Shaping a nanobody against a SinR family protein

The starting design is a 125-residue nanobody that the model cannot seat on its target with any confidence. That target is a SinR family protein from the Terrabacteria group, possibly just one domain of it.

Target sequence: MTKYLVSYDLSRPGQDYSKLIEHMKSYGTWAHPLKSVWVIVTTKTAVAVRNDASAYLDANDKILVVELGHPAAWRGLSDELTQWLKNNL

Starting nanobody: QVQLQESGGGLVQAGGSLRLSCAASGRTFSKYYFGWFRKAPGKEREFVAAIIGSGGNTYYADSVKGRFAFSRDNAKNTVYLQMNSLKPEDTAVYYCVAAKPEGFNVLSEKSYKYWGQGTQVTVSS

This is the structural model for those sequences.
Amino acid sequence: MTKYLVSYDLSRPGQDYSKLIEHMKSYGTWAHPLKSVWVIVTTKTAVAVRNDASAYLDANDKILVVELGHPAAWRGLSDELTQWLKNNL
Amino acid sequence: QVQLQESGGGLVQAGGSLRLSCAASGRTFSKYYFGWFRKAPGKEREFVAAIIGSGGNTYYADSVKGRFAFSRDNAKNTVYLQMNSLKPEDTAVYYCVAAKPEGFNVLSEKSYKYWGQGTQVTVSS
């Protein structure tokens, strides 16, 4: 199991991104701490994670997938997210 | 908030089938994840199956994979667990569970805030 940070920039404000959000939530272990940032745990490679998410992106959208292995710190997140991060990072 | 009502439990012979239903009341059925956990006498509660996202991605415990099928009907606000090729070790109280989380682990009962009362499934040999 590999931990990824997934971050994207969506170029068209006001567009319905519900299918992208639904896709990100289709991973068995995920958190959505910031509007455009996810943490996921999966057996997929970073390339596969990027490719699968790209089905829901336009040509001008940007995505970054990075494996997590560093210490983590955060501020302003809910108690639910804080507990999730402590349990899964 | 969501309230969950299980039905479809009962007594069945080994090799038989049952379909469990879980009716969900509340406004945002389509935004909830659903799952099933089970509790057998003398054992801890264990994950059985989950259905996440409106696309119907499903997860199964290894012990039920290939025998159980989980589905959702958004029009009826109901999820179903089709249980085929039942074995005596499937005997348990089955709990419908739901989550609308900010972070999620499909296998962890702690991810699911809402629990039904449970329905008994008994598989006789």

Every structure and effect on binding here is a computed estimate, presumably reasonable but never measured. Residues are numbered sequentially along each chain, without an antibody numbering scheme. Mutations are always in the binder, and each step makes several at once in the best design so far, so individual credit remains uncertain.

Step 1 makes Y59F in CDR2 and G103R in CDR3. The variant's predicted interaction gains strength over the starting design, and both mutations are kept. A defined pose appears, with F59 against the target's G28 and R103 against its A31, E80 and W84. Arginine's long side chain plausibly fills space that glycine leaves empty.

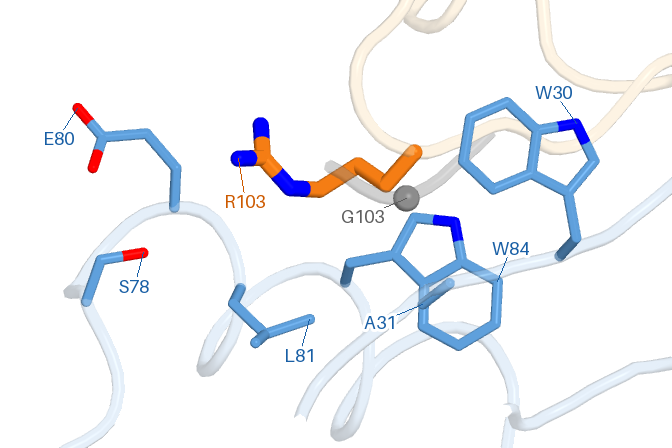
G103R near target A31, E80 and W84, with the old side chain gray, the new one orange and target residues blue. Throughout, dashed lines are the polar contacts of just the one model drawn; some don't hold up in repeat predictions, and the text doesn't count them.

Step 2 makes S54A, E102R and R103M. Per the model, binding moves upward, and all three are kept. M103 retains the arginine's contacts and adds the target's L81, suggesting that this largely nonpolar patch suits an uncharged chain. R102 only grazes target W30 and E80, but replaces a negative charge near that glutamate. A54 trades a hydrogen bond to target E22 for simple packing.

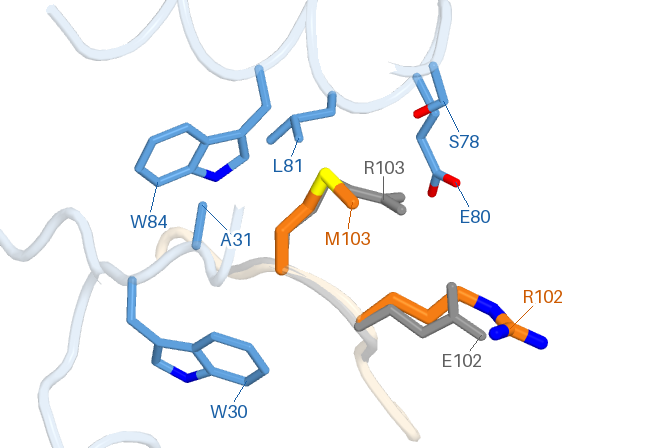
R103M and E102R beside target W30, A31, E80, L81 and W84.

Step 3 applies I52L, R102F and M103V. The set is predicted to disfavor binding and is dropped. L52 settles against the target's S26, where isoleucine only brushed the surface, and V103 keeps methionine's partners. F102 lies against target E80 but cannot complement its charge. That may matter, although the contacts show no obvious loss.

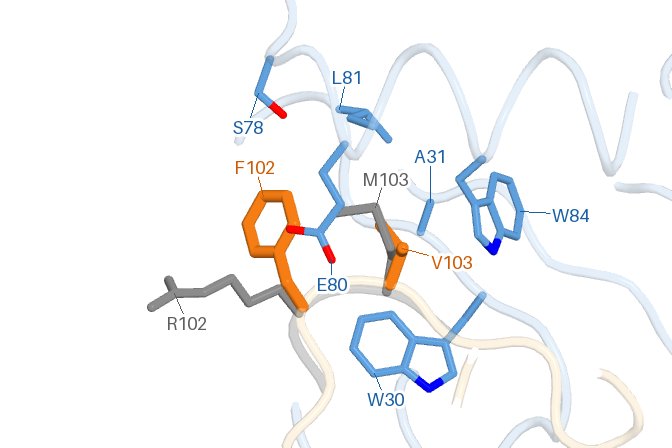
M103V and R102F near target A31, E80, L81 and W84.

Step 4 introduces I52F and V106L. The nanobody becomes a far weaker predicted binder, and both are discarded. No reliable pose remains. Previously I52 skimmed the target from K25 to G28, while V106 lay against G28 and hydrogen-bonded to it, backbone to backbone. Such a close approach may leave little room for larger side chains.

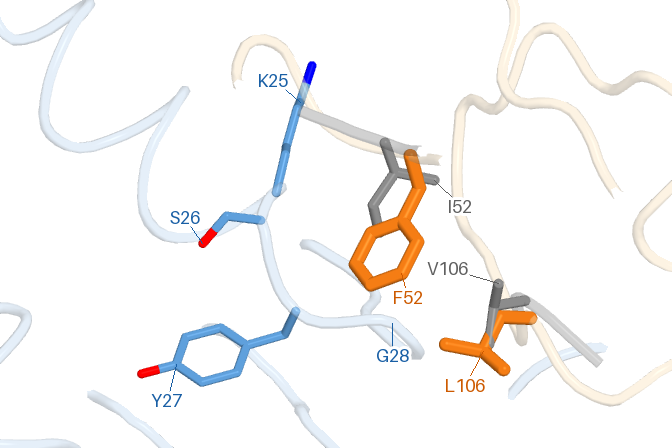
I52F and V106L beside target K25, S26, Y27 and G28.

Step 5 makes Y33M, A54V and F59W. The model suggests that affinity ends up far lower, so none is kept. The binder's placement becomes uncertain. In CDR1, Y33 had hydrogen-bonded to the backbone of target K25 and rested against W30, and methionine has neither its hydroxyl nor its ring. The other two mutations add bulk against target E22 and G28.

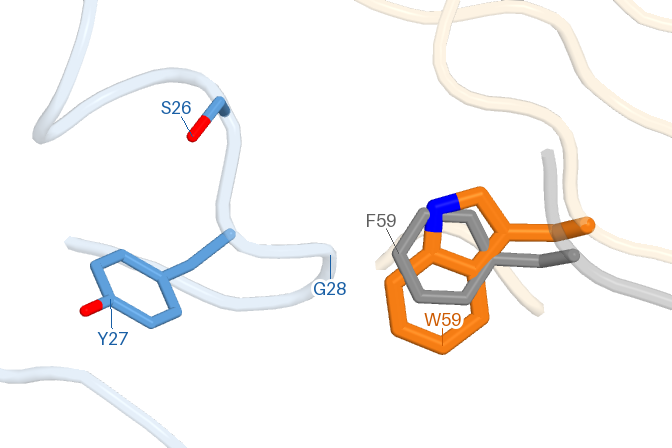
F59W near target S26, Y27 and G28.

Step 6 makes Y32L, I52V and A99V. The modelled interaction gains strength, and this becomes the best design so far. V52 now nestles against the target's S26, and the binder's F104 gains contact with target G28. Positions 32 and 99 have no lasting target contact before or after, so any contribution is probably indirect.

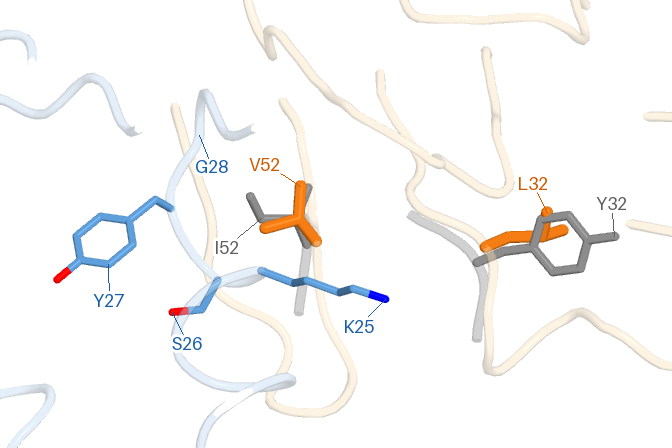
I52V and Y32L, shown with target K25, S26, Y27 and G28.

Step 7 makes N105S, V106A and K110S. Predicted binding moves upward, and all three carry forward. S105 keeps a hydrogen bond to the target's N88 but gives up asparagine's bond and packing with T29. A106 preserves the backbone bond and packing with target G28, while position 110 stays off the interface. The contacts do not explain the gain, though smaller side chains may let CDR3 settle more easily.

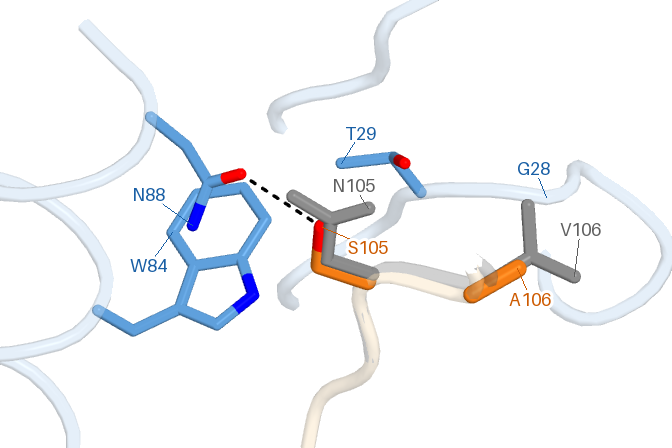
N105S and V106A beside target G28, T29, W84 and N88.

Step 8 applies Y33F, F59Y and M103F. In the model they strongly disfavor binding, and they are dropped. F33 still meets the target's W30 but loses the bond to K25. F103 keeps methionine's partners, yet neighboring R102 loses the salt bridge it has by now formed with target E80. New hydrogen bonds, from Y59 to the target backbone at S26 and G28 and from N57 to S26, evidently do not compensate.

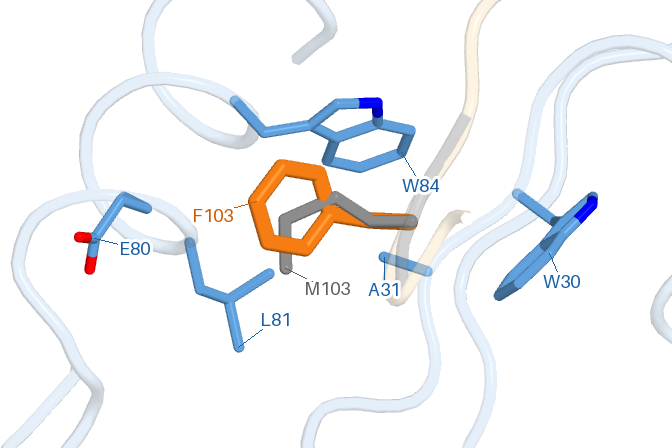
M103F among target W30, A31, E80, L81 and W84.

Step 9 introduces Y33D, M103F and A106K. The result is expected to be a much weaker binder and is set aside. The model finds no dependable pose. Aspartate removes the ring that lay against target W30, phenylalanine puts a rigid ring where methionine could flex, and lysine brings length and charge to the close approach at target G28. Any of these could be responsible.

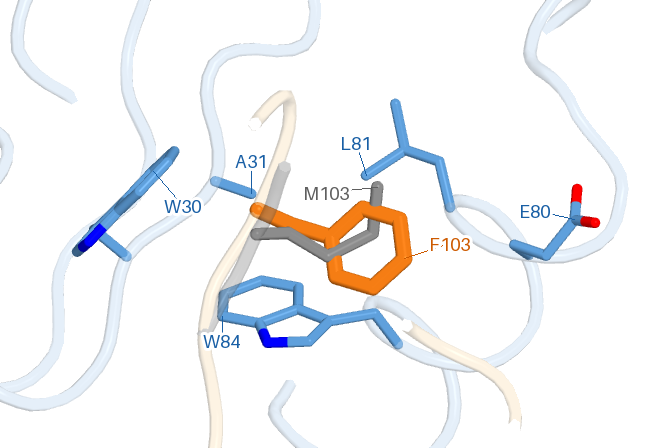
M103F, shown with target A31, E80, L81 and W84.

Step 10 makes A54Y, F104I and S105T. The model puts affinity far lower than before, and none is retained. The pose is no longer trustworthy. F104 had lain against the target's G28 and W30, with its backbone hydrogen-bonded to W30's backbone and to W84. Isoleucine and threonine both branch close to the backbone and might disturb this pairing, while tyrosine may crowd target E22.

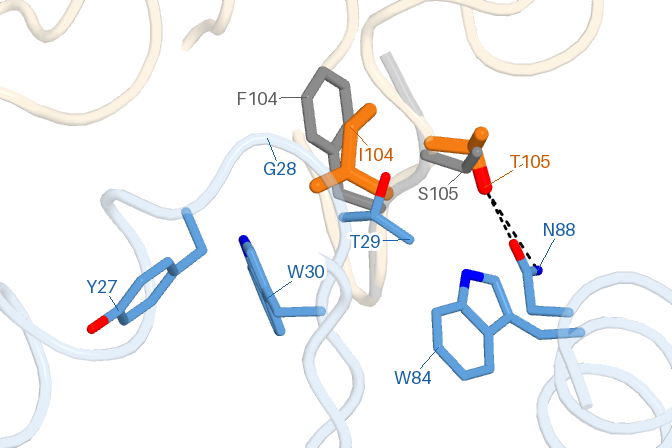
F104I and S105T near target G28, T29, W30, W84 and N88.

Step 11 makes G53A and S105A. The predicted interaction gains strength, and both mutations join the best design so far. A105 gives up the hydrogen bond to target N88 and rests against T29, so that bond appears dispensable. A53 makes no persistent target contact, but neighboring A54, whose touch on target E22 had become light, sits against it again. Replacing glycine may steady CDR2.

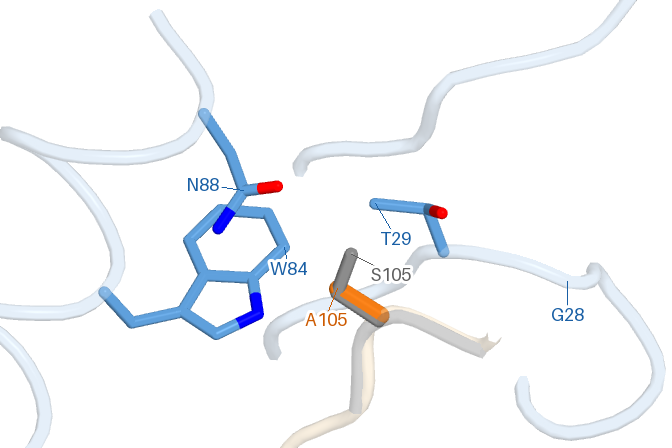
S105A beside target G28, T29, W84 and N88.

Step 12 makes F59P, P101Y and A105G. Per the model, binding moves sharply downward, and the set is dropped. The binder loses its defined position. Each mutation alters a packing contact: F59 with target Y27 and G28, P101 with W30, and A105 with T29. Losing a proline and gaining a glycine may also loosen CDR3.

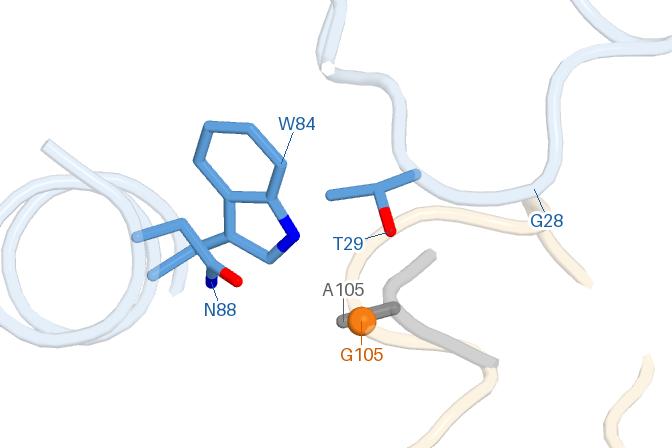
A105G overlaid on the earlier design's pose, near target G28, T29, W84 and N88.

Step 13 applies A54N, R102N and F104L. They are predicted to strongly disfavor binding and are not kept. Neutral N102 cannot make the salt bridge to target E80, N54 only brushes E22, and the binder's Y33 loses a hydrogen bond it had acquired with target W30. L104 keeps phenylalanine's contacts and backbone bonds, which are apparently insufficient alone.

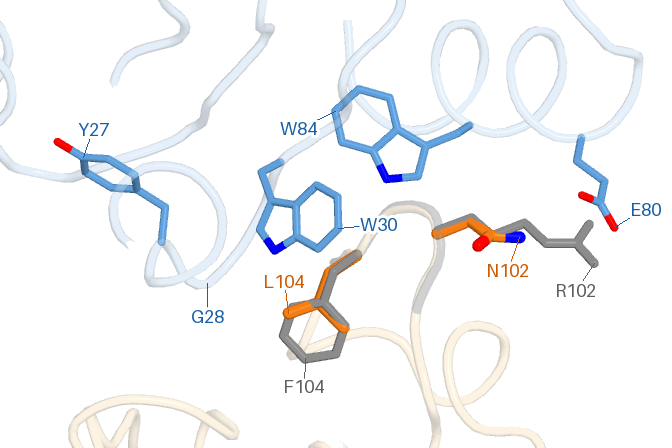
F104L and R102N near target G28, W30, E80 and W84.

Step 14 introduces Y33A, F59R and A105K. The nanobody becomes a far weaker binder in the model, and all three are discarded. No convincing placement survives. Alanine removes the tyrosine that linked target K25 and W30, while long, charged side chains replace nonpolar ones against the target's Y27, G28 and T29, probably a poor match for that uncharged stretch.

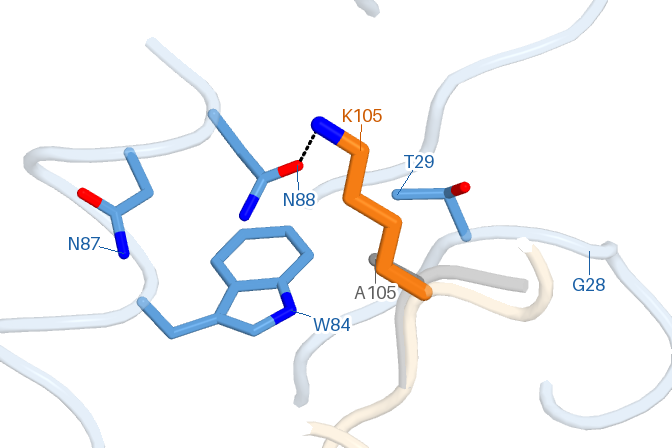
A105K beside target T29, W84, N87 and N88.

Step 15 makes Y33F, F59E and A105I. The model suggests much lower affinity, so the best design so far stands. The pose is again unresolved. Position 33 loses its hydroxyl, and position 105 grows bulkier against target T29. Negative charge at position 59 appears no more helpful than positive charge, though the accompanying mutations cloud that comparison.

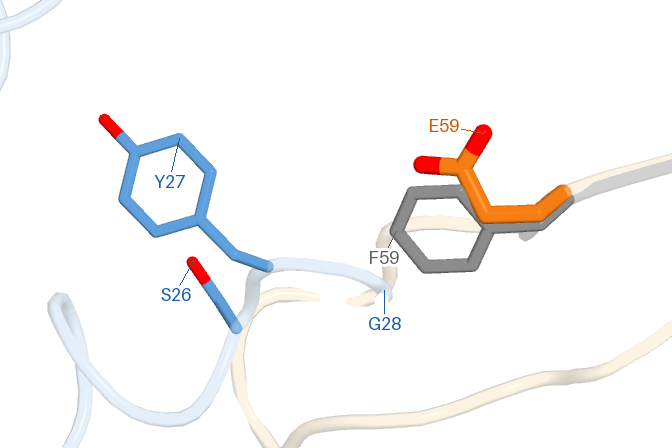
F59E overlaid on the earlier design's pose, near target S26, Y27 and G28.

Step 16 makes Y33F, N57D and F104Y. The modelled interaction loses strength, and the mutations are dropped. F33 lies against the target's K25 and W30 but hydrogen-bonds to neither. D57 loses the bond that N57 made to the backbone of target S26, perhaps because aspartate lacks the amide donor. Y104 preserves phenylalanine's contacts, so the lost hydrogen bonds are the likelier cause.

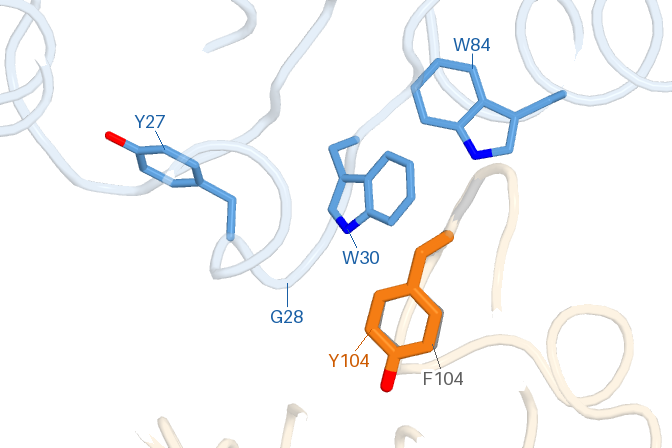
F104Y beside target Y27, G28, W30 and W84.

Step 17 makes Y33H, P101G and R102S. Predicted binding moves far downward, and none is kept. The model can no longer place the binder reliably. Histidine may be too short to reproduce tyrosine's bonds to target K25 and W30, glycine removes the proline ring from W30, and serine cannot form the salt bridge with E80.

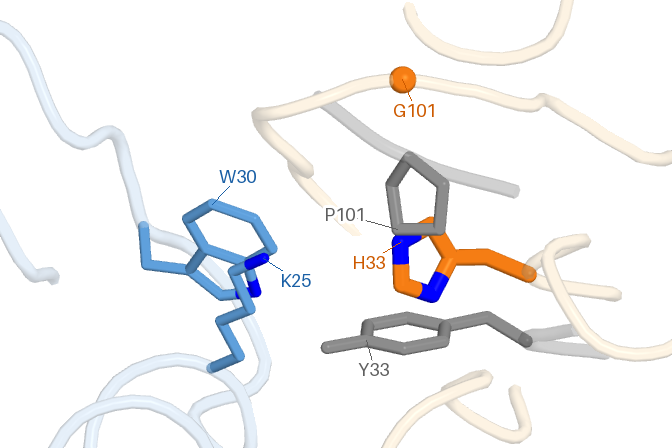
Y33H and P101G near target K25 and W30.

The overall best is the design from step 11, with a confidently modelled interface and far better predicted binding than the start. It carries Y32L, I52V, G53A, S54A, Y59F, A99V, E102R, G103M, N105A, V106A and K110S.

Final nanobody: QVQLQESGGGLVQAGGSLRLSCAASGRTFSKLYFGWFRKAPGKEREFVAAIVAAGGNTFYADSVKGRFAFSRDNAKNTVYLQMNSLKPEDTAVYYCVAVKPRMFAALSESSYKYWGQGTQVTVSS

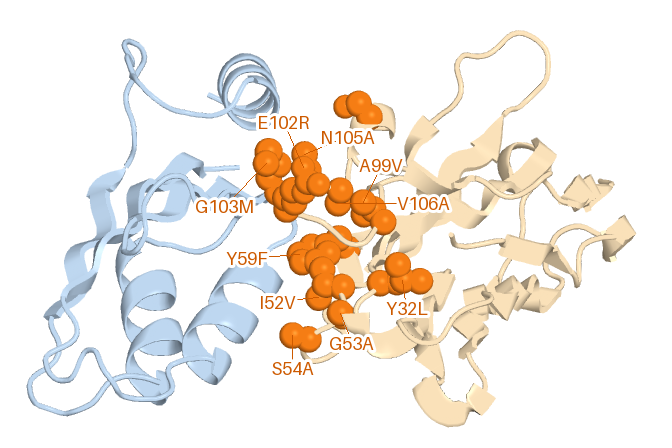
The final complex, with the target pale blue, the binder pale orange and side chains that differ from the start as orange spheres.

The predictions favor a CDR3 that pairs backbone to backbone with the target, through F104 at W30 and A106 at G28, where the target's loop enters a strand. They favor flexible, nonpolar methionine at binder position 103 against target A31, L81 and W84, arginine at 102 opposite E80, and proline at 101 against W30. In CDR1, tyrosine at 33 supplies both a ring and hydrogen bonds at target K25 and W30, and every variant replacing it fares worse, though always alongside other mutations. In CDR2, phenylalanine at 59 covers target Y27 and G28, and asparagine at 57 bonds to the backbone of S26.

Elsewhere the predictions favor small nonpolar side chains: valine at binder position 52 and alanine at 54, 105 and 106. They suggest avoiding bulk at those positions, charge at 59, 105 or 106, glycine at 101 or 105, and any loss of the tyrosine hydroxyl at 33 or the positive charge at 102.